The binder, a nanobody, covers a mostly helical face of an anti-sigma factor antagonist from Eubacteriales, where hydrophobic side chains lie among serines, a threonine and an arginine. Every structure and outcome here is computed, and no binding has been measured.

Target sequence: MLDINMKENGKELTVELKGELNVGTSPELEQALKGKLEEVDKLIFDLSGLEYISSAGLRVLLFSHQTVSKNGTMIIRNLTDEVKDIFEVTGFSDAMNIE

Starting nanobody: QVQLQESGGGLVQPGGSLRLSCAASGFTLSIIRYGWFRQAPGKEREFVAASNLIRRTTNYADSVKGRFTISTDNAKNTVYLQMNSLNSGDTAVYYCAAGTEILGDVLRPEDYKYWGQGTQVTVSS

This is the structural model for those sequences.
């Protein structure tokens, strides 16, 4: 189960995630982001409600970073302990701006 | 469910070059790592090269470093192995592998969940 809440403010897009970003839910996020990242100066993922992330979820966040980095900046905020551990063991945090 | 299909193997003379391709299909979003392994007759399957899509790093066996290059085209879900300066020691069946586990050793075949059927590369004078 994944709840996706998107808030647009000019060229800033905030994406709040609640639940799990797993094999079943990662395609939902990918679809929700489709077409929205190309004109964004700042993309914020608020992960305070995210309890789990799988390899598929990491791939979606990586794609988002690669897309936004052409014109702007991606920030990840409010990692839970479990997601933080996953970011660290995979090396995902090395490439990311995490607050 | 992921399927992998290798292509591009064949017969080549020493010093020659060959490019292997591996097309991934099915639920490819879960793939975080591609590997190439090879197996010569009478030997164990050995690591050749790997690409970690999350770290954006590559690894090579010492025996192929400087001669082989792994690359990926994520839009096509395809991984390649460019093999240059081939010698008889490179003769083997080459296997494409995909890993989906967050924790895994790129060198270990056991840490790759999906495998292709293999493509034969033969280097002979």
């Amino acid at each position: 189960m994944l709840d996706i809440n998107m808030k647009e403010n000019g060229k800033e897009l905030t994406v709040e995630l609640k639940g799990e970003l797993n094999v079943g839910t990662s395609p939902e996020l990918e679809q929700a982001l489709k077409g929205k990242l190309e004109e964004v100066d700042k993309l914020i993922f608020d992960l305070s409600g995210l309890e789990y992330i799988s390899s598929a979820g990491l791939r979606v966040l990586l794609f988002s970073h690669q897309t936004v980095s052409k014109n702007g900046t991606m920030i990840i905020r409010n990692l839970t302990d479990e997601v933080k551990d996953i970011f660290e063991v995979t090396g995902f945090s090395d490439a990311m701006n995490i607050e | 469910q992921v399927q992998l299909q290798e292509s591009g193997g064949g017969l080549v003379q020493p010093g020659g070059s060959l490019r292997l391709s591996c097309a991934a299909s099915g639920f490819t979003l879960s793939i975080i790592r591609y590997g190439w392994f090879r197996q010569a007759p009478g030997k164990e399957r050995e690591f050749v090269a790997a690409s970690n899509l999350i770290r954006r790093t590559t690894n090579y066996a010492d025996s192929v470093k400087g001669r082989f290059t792994i690359s990926t085209d994520n839009a096509k879900n395809t991984v390649y192995l460019q093999m240059n300066s081939l010698n008889s020691g490179d003769t083997a069946v080459y296997y494409c592998a995909a890993g989906t586990e967050i924790l895994g050793d790129v060198l270990r075949p056991e840490d790759y969940k999906y495998w292709g059927q293999g493509t034969q590369v033969t280097v002979s004078s």

Numbering runs sequentially along each chain and follows no antibody scheme. Initially, binder CDR1 lies against target Val23, Ser26, Pro27, Ser55, Ala56, Arg59 and Val60. CDR2 covers target Leu58, Thr90, Gly91 and Phe92, while CDR3 reaches target Ser55, Ile86, Val89 and Thr90. All mutations are in the binder, and each mutant is compared with the template, the best design so far.

## Mutant 1

What does Leu29Met + Ile32Thr + Leu53Thr do to the starting design?

Prediction: The modelled interface deteriorates. In the template, Leu29 rests against target Ser26, Pro27, Ala56, Arg59 and Val60, Ile32 meets target Ser55, and Leu53 in CDR2 grazes target Arg59 and Leu62. The mutant cannot be placed reliably. Trading two hydrophobic side chains for polar threonines may be costly, but no mutation is isolated.

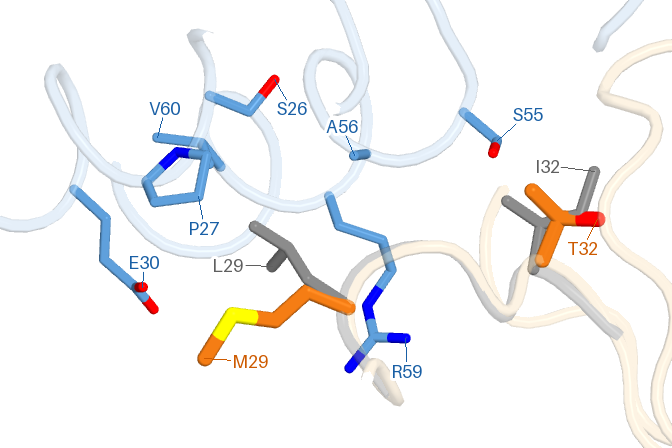
Leu29Met and Ile32Thr, laid onto the template's pose, near target Pro27, Ser55 and Arg59, with old side chains gray, new ones orange and target residues blue. These views use one predicted model apiece and draw its polar contacts as dashes; some don't hold up in repeat predictions, and the text doesn't count them.

## Mutant 2

How does Ser30Gln, in CDR1, fare?

Prediction: It is expected to reduce affinity. Ser30 forms a backbone hydrogen bond with target Ser55, whereas the mutant finds no dependable binding position. The longer glutamine may not fit where the loop runs so close to the target.

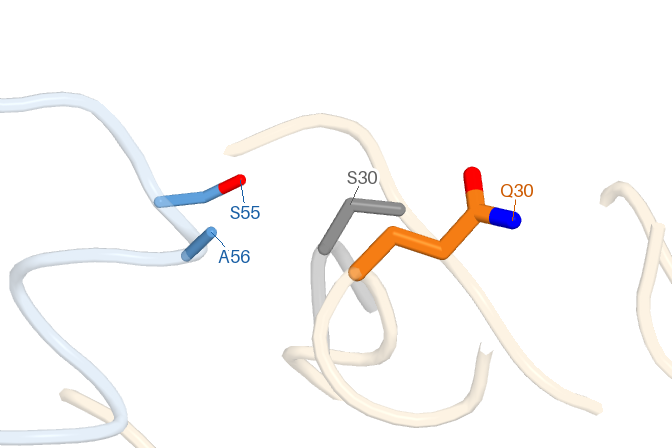
Ser30Gln beside target Ser55 and Ala56.

## Mutant 3

What follows from Phe27Asp + Leu29Met + Ile102Leu?

Prediction: The modelled interface improves, and this mutant becomes the template. Phe27 lies against target Val23, Pro27 and Ala56, but the charged Asp27 has no lasting partner. Met29 keeps target Ser26, Pro27 and Ala56 while releasing Arg59 and Val60. In CDR3, Leu102 retains target Ile86 and Thr90 and adds Ser55. Leucine's different branching may suit that spot, though the credit cannot be divided.

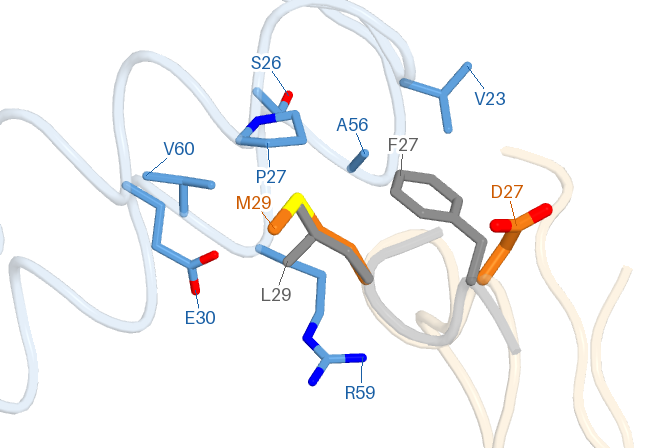
Leu29Met and Phe27Asp near target Val23, Ser26, Pro27 and Ala56.

## Mutant 4

How does Ser30Asn + Ile31Phe + Leu53Ser compare with the new template?

Prediction: A large drop in affinity is expected. The template has backbone hydrogen bonds from Ser30 to target Ser55 and from Ile31 to target Arg59, with Leu53 just brushing the target. No trustworthy complex emerges for the mutant. Extra bulk in CDR1 could be responsible, as could the smaller, polar residue in CDR2.

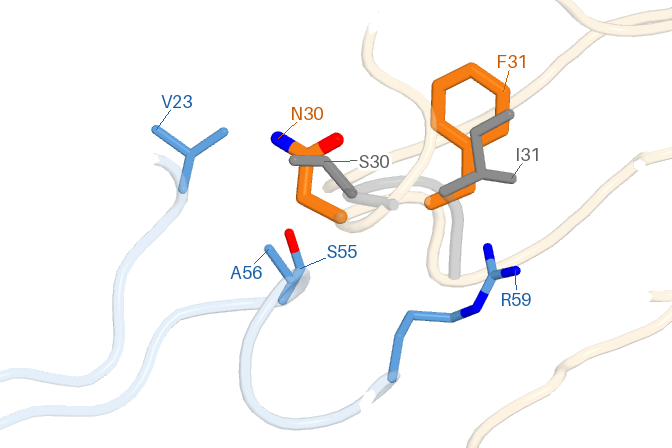
Ser30Asn and Ile31Phe, laid onto the template's pose, near target Ser55, Ala56 and Arg59.

## Mutant 5

What is the effect of Leu102Phe?

Prediction: The modelled interface deteriorates sharply. Leu102 nestles among target Ser55, Ile86 and Thr90, while the phenylalanine version has no reliable placement. Both side chains are hydrophobic, so the ring's size and rigidity are the likelier problem.

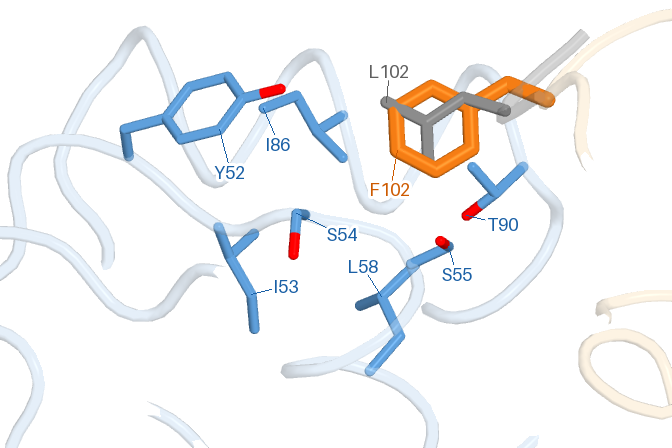
Leu102Phe among target Ser55, Leu58, Ile86 and Thr90.

## Mutant 6

What happens when Ile32Val removes one carbon from CDR1?

Prediction: Affinity is expected to fall steeply. Ile32 presses against target Ser55 and Arg59 in this template, and with valine the binding position becomes uncertain. Valine keeps the branching but has less reach, which suggests that isoleucine's tip matters.

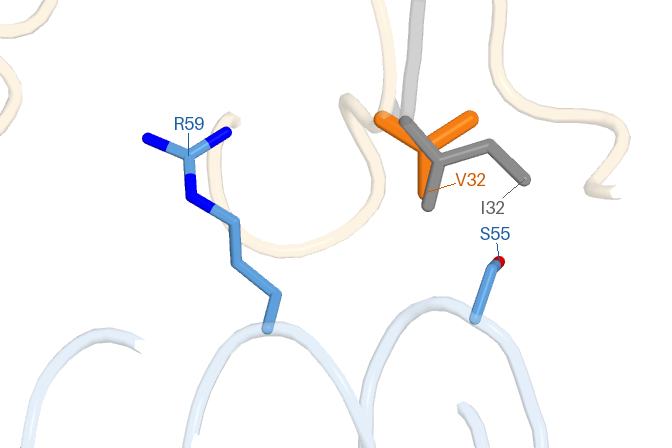
Ile32Val beside target Ser55 and Arg59.

## Mutant 7

Does Leu103Ile, in CDR3, make a difference?

Prediction: It is expected to enhance affinity and is carried forward. Both isomers lie against target Val89, so the contacts do not explain the gain. Branching nearer the backbone might influence the loop's shape.

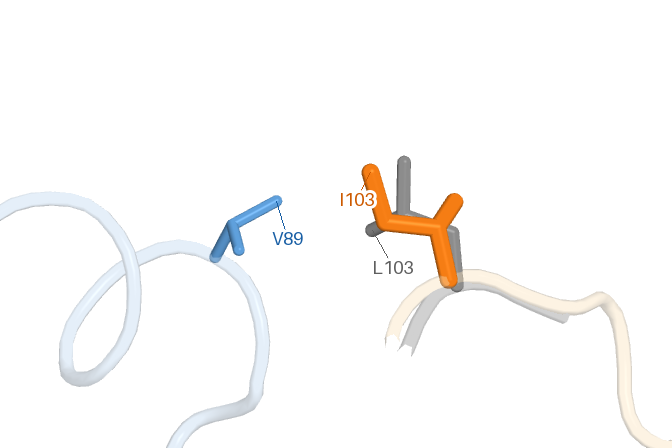
Leu103Ile next to target Val89.

## Mutant 8

What does Ile54Met do in CDR2?

Prediction: The modelled interface improves, giving a new template. Like isoleucine, Met54 sits against target Leu58, Thr90 and Phe92. Its flexible, unbranched chain may settle better into this largely hydrophobic patch. The gain comes even though binder Ile32 loses contact with target Arg59, and binder Arg55 with target Thr90.

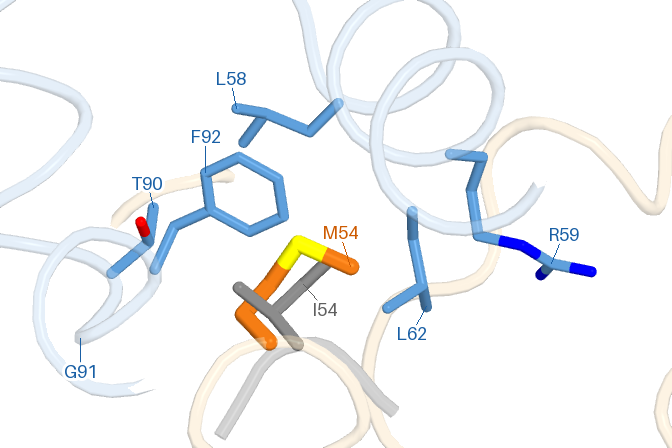
Ile54Met against target Leu58, Thr90 and Phe92.

## Mutant 9

How does the template respond to Leu102Tyr?

Prediction: The mutation is expected to reduce affinity greatly. Leucine's fit against target Ser55, Ile86 and Thr90 gives way to a complex that cannot be modelled with confidence. Together with the phenylalanine result, this suggests too little room for an aromatic ring, with or without a hydroxyl.

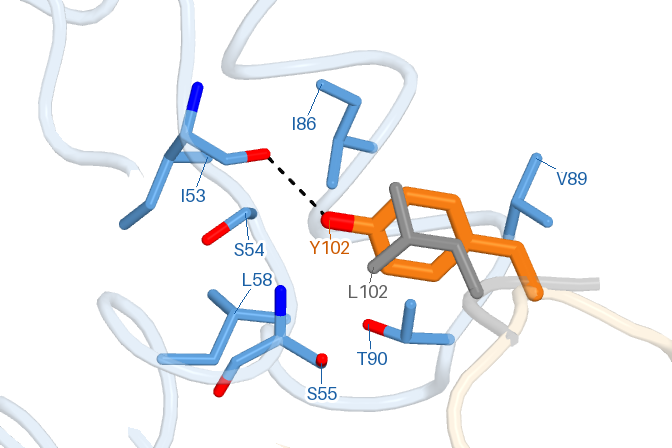
Leu102Tyr among target Ser55, Ile86, Val89 and Thr90.

## Mutant 10

What comes of Leu53Phe, at the edge of the interface?

Prediction: The modelled interface deteriorates markedly. Either side chain only skims target Arg59 and Leu62. Elsewhere, binder Ser30 regains its backbone hydrogen bond with target Ser55 and binder Asn74 meets target Phe63, but the salt bridge between binder Arg55 and target Asp94 disappears. The ring may shift CDR2 at the expense of that charge pair.

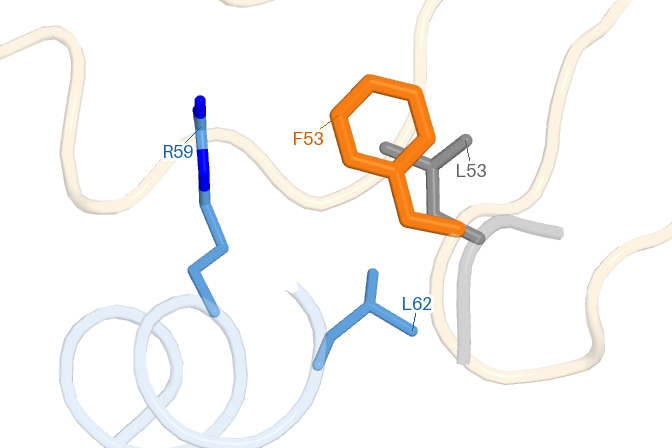
Leu53Phe near target Arg59 and Leu62.

## Mutant 11

Does Thr28Tyr alter the CDR1 contact?

Prediction: Expected affinity is essentially unchanged, and the template stays. Both residues form a backbone hydrogen bond with target Arg59. That bond does not need a particular side chain, which probably explains why the ring is tolerated.

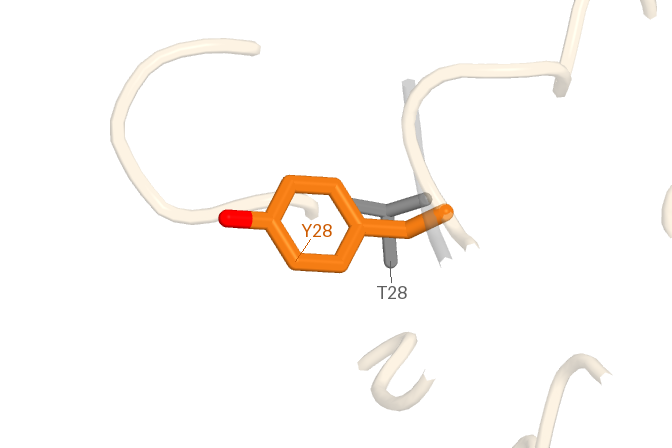
Thr28Tyr, with no target residue close enough to be drawn.

## Mutant 12

How does Ile32Val fare now that the template carries Met54 and Ile103?

Prediction: Once more, the modelled interface deteriorates severely. Ile32 now leans only on target Ser55, yet shortening it again leaves the binder without a reliable position. Its importance appears to persist without the Arg59 contact.

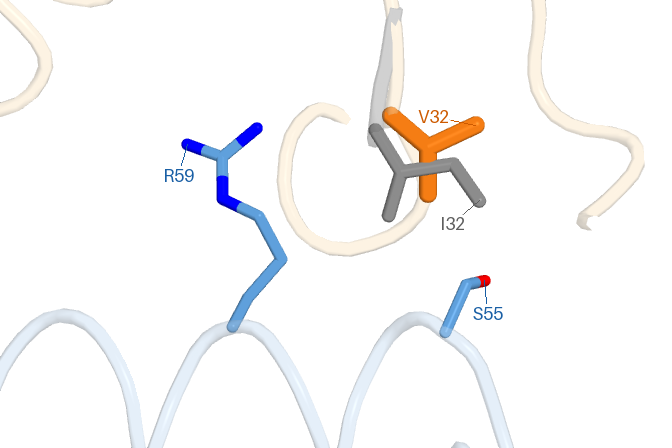
Ile32Val near target Ser55 and Arg59.

## Mutant 13

What about Ile31Val, the same substitution one residue earlier?

Prediction: Lower affinity is expected. Val31 keeps the backbone hydrogen bond with target Arg59, and binder Ser30 gains one with target Ser55. These contacts do not account for the decline, although isoleucine may help support the loop.

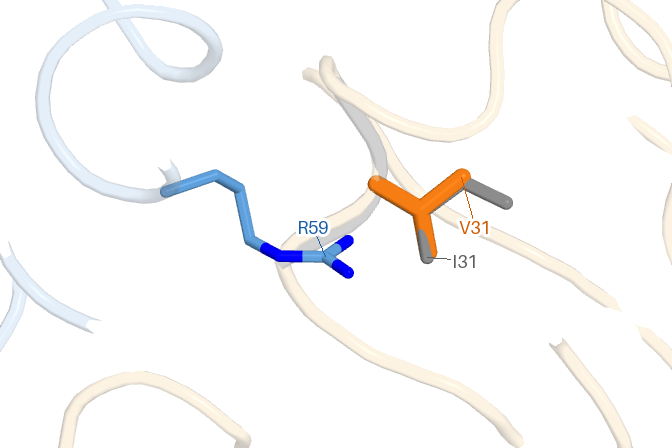
Ile31Val beside target Arg59.

## Mutant 14

What does Ser30Asp do to CDR1?

Prediction: It is expected to reduce affinity substantially. Ser30 only brushes target Val23, Ser55 and Ala56 in this template. Asp30 presses on the latter two and forms a backbone hydrogen bond with Ser55, while binder Met29 gains one with target Arg59. Despite these additions, a charged group may be costly to bury here. As with glutamine and asparagine, the space may also be too tight.

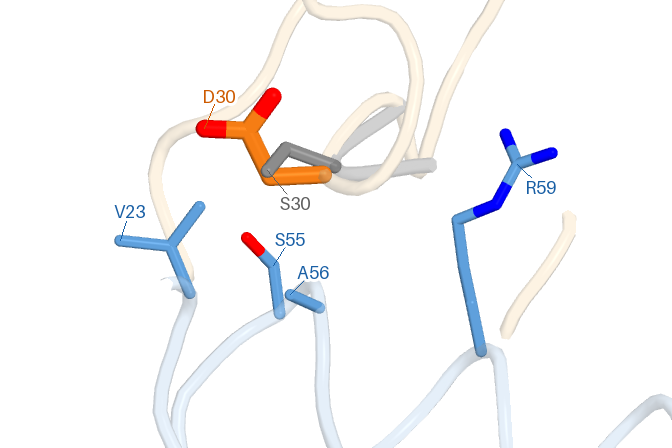
Ser30Asp near target Val23, Ser55, Ala56 and Arg59.

## Mutant 15

What results from the isomer swap Ile32Leu?

Prediction: The modelled interface deteriorates greatly. Leu32 keeps target Ser55 and adds Arg59. Binder Met29 reaches target Val60, binder Met54 reaches target Leu62, and binder Ser30 forms a backbone hydrogen bond with target Ser55. However, binder Thr100 loses its own backbone bond to that serine. Isoleucine's exact shape may hold CDR1 and CDR3 in register, which would also fit the valine and threonine results.

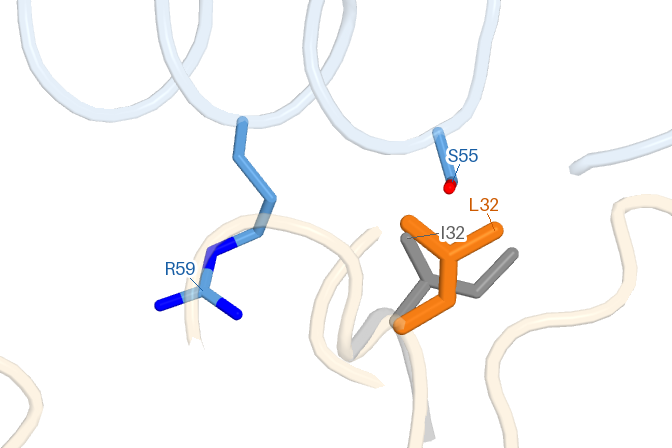
Ile32Leu against target Ser55 and Arg59.

## Mutant 16

What does the small, polar side chain of Ile103Ser do?

Prediction: The modelled interface is about as good as before, and the template is kept. Ile103 rests on target Val89, which serine scarcely reaches. This packing therefore seems dispensable, and it is unlikely to be why isoleucine outperforms leucine.

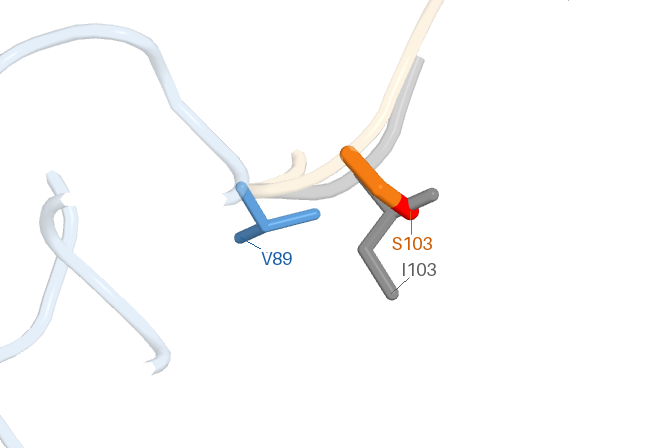
Ile103Ser next to target Val89.

## The resulting design

Mutant 8 is the best overall, carrying Phe27Asp + Leu29Met + Ile54Met + Ile102Leu + Leu103Ile. Its modelled interface is far better than the starting one, though it is predicted with only moderate confidence.

Final nanobody: QVQLQESGGGLVQPGGSLRLSCAASGDTMSIIRYGWFRQAPGKEREFVAASNLMRRTTNYADSVKGRFTISTDNAKNTVYLQMNSLNSGDTAVYYCAAGTELIGDVLRPEDYKYWGQGTQVTVSS

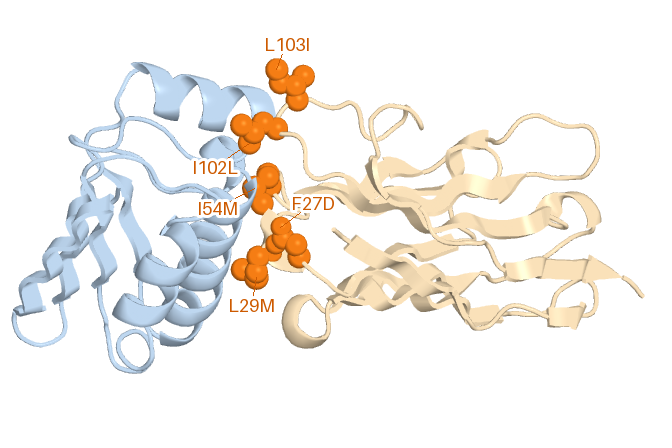
The final complex, with the target pale blue, the binder pale orange and side chains that differ from the start as orange spheres.

## What this target wants

The predictions favor closely fitting, nonaromatic hydrophobic side chains at three binder positions: Ile32 against target Ser55, Met54 on target Leu58, Thr90 and Phe92, and Leu102 among target Ser55, Ile86 and Thr90. They also favor keeping the backbone hydrogen bonds from binder Thr28 and Ile31 to target Arg59 and from binder Thr100 to target Ser55, along with the salt bridge from binder Arg55 to target Asp94.

Toward the edges, binder Met29 ends up against target Glu30, and binder Arg56 against target Ala95. Binder position 28 accepts threonine or tyrosine, and position 103 accepts isoleucine or serine.

The models argue against aromatic rings at binder positions 53 and 102, larger or charged replacements for Ser30, valine at 31, and valine or leucine at 32. Extra contacts alone are a poor guide, since several mutants gain them while predicted affinity falls.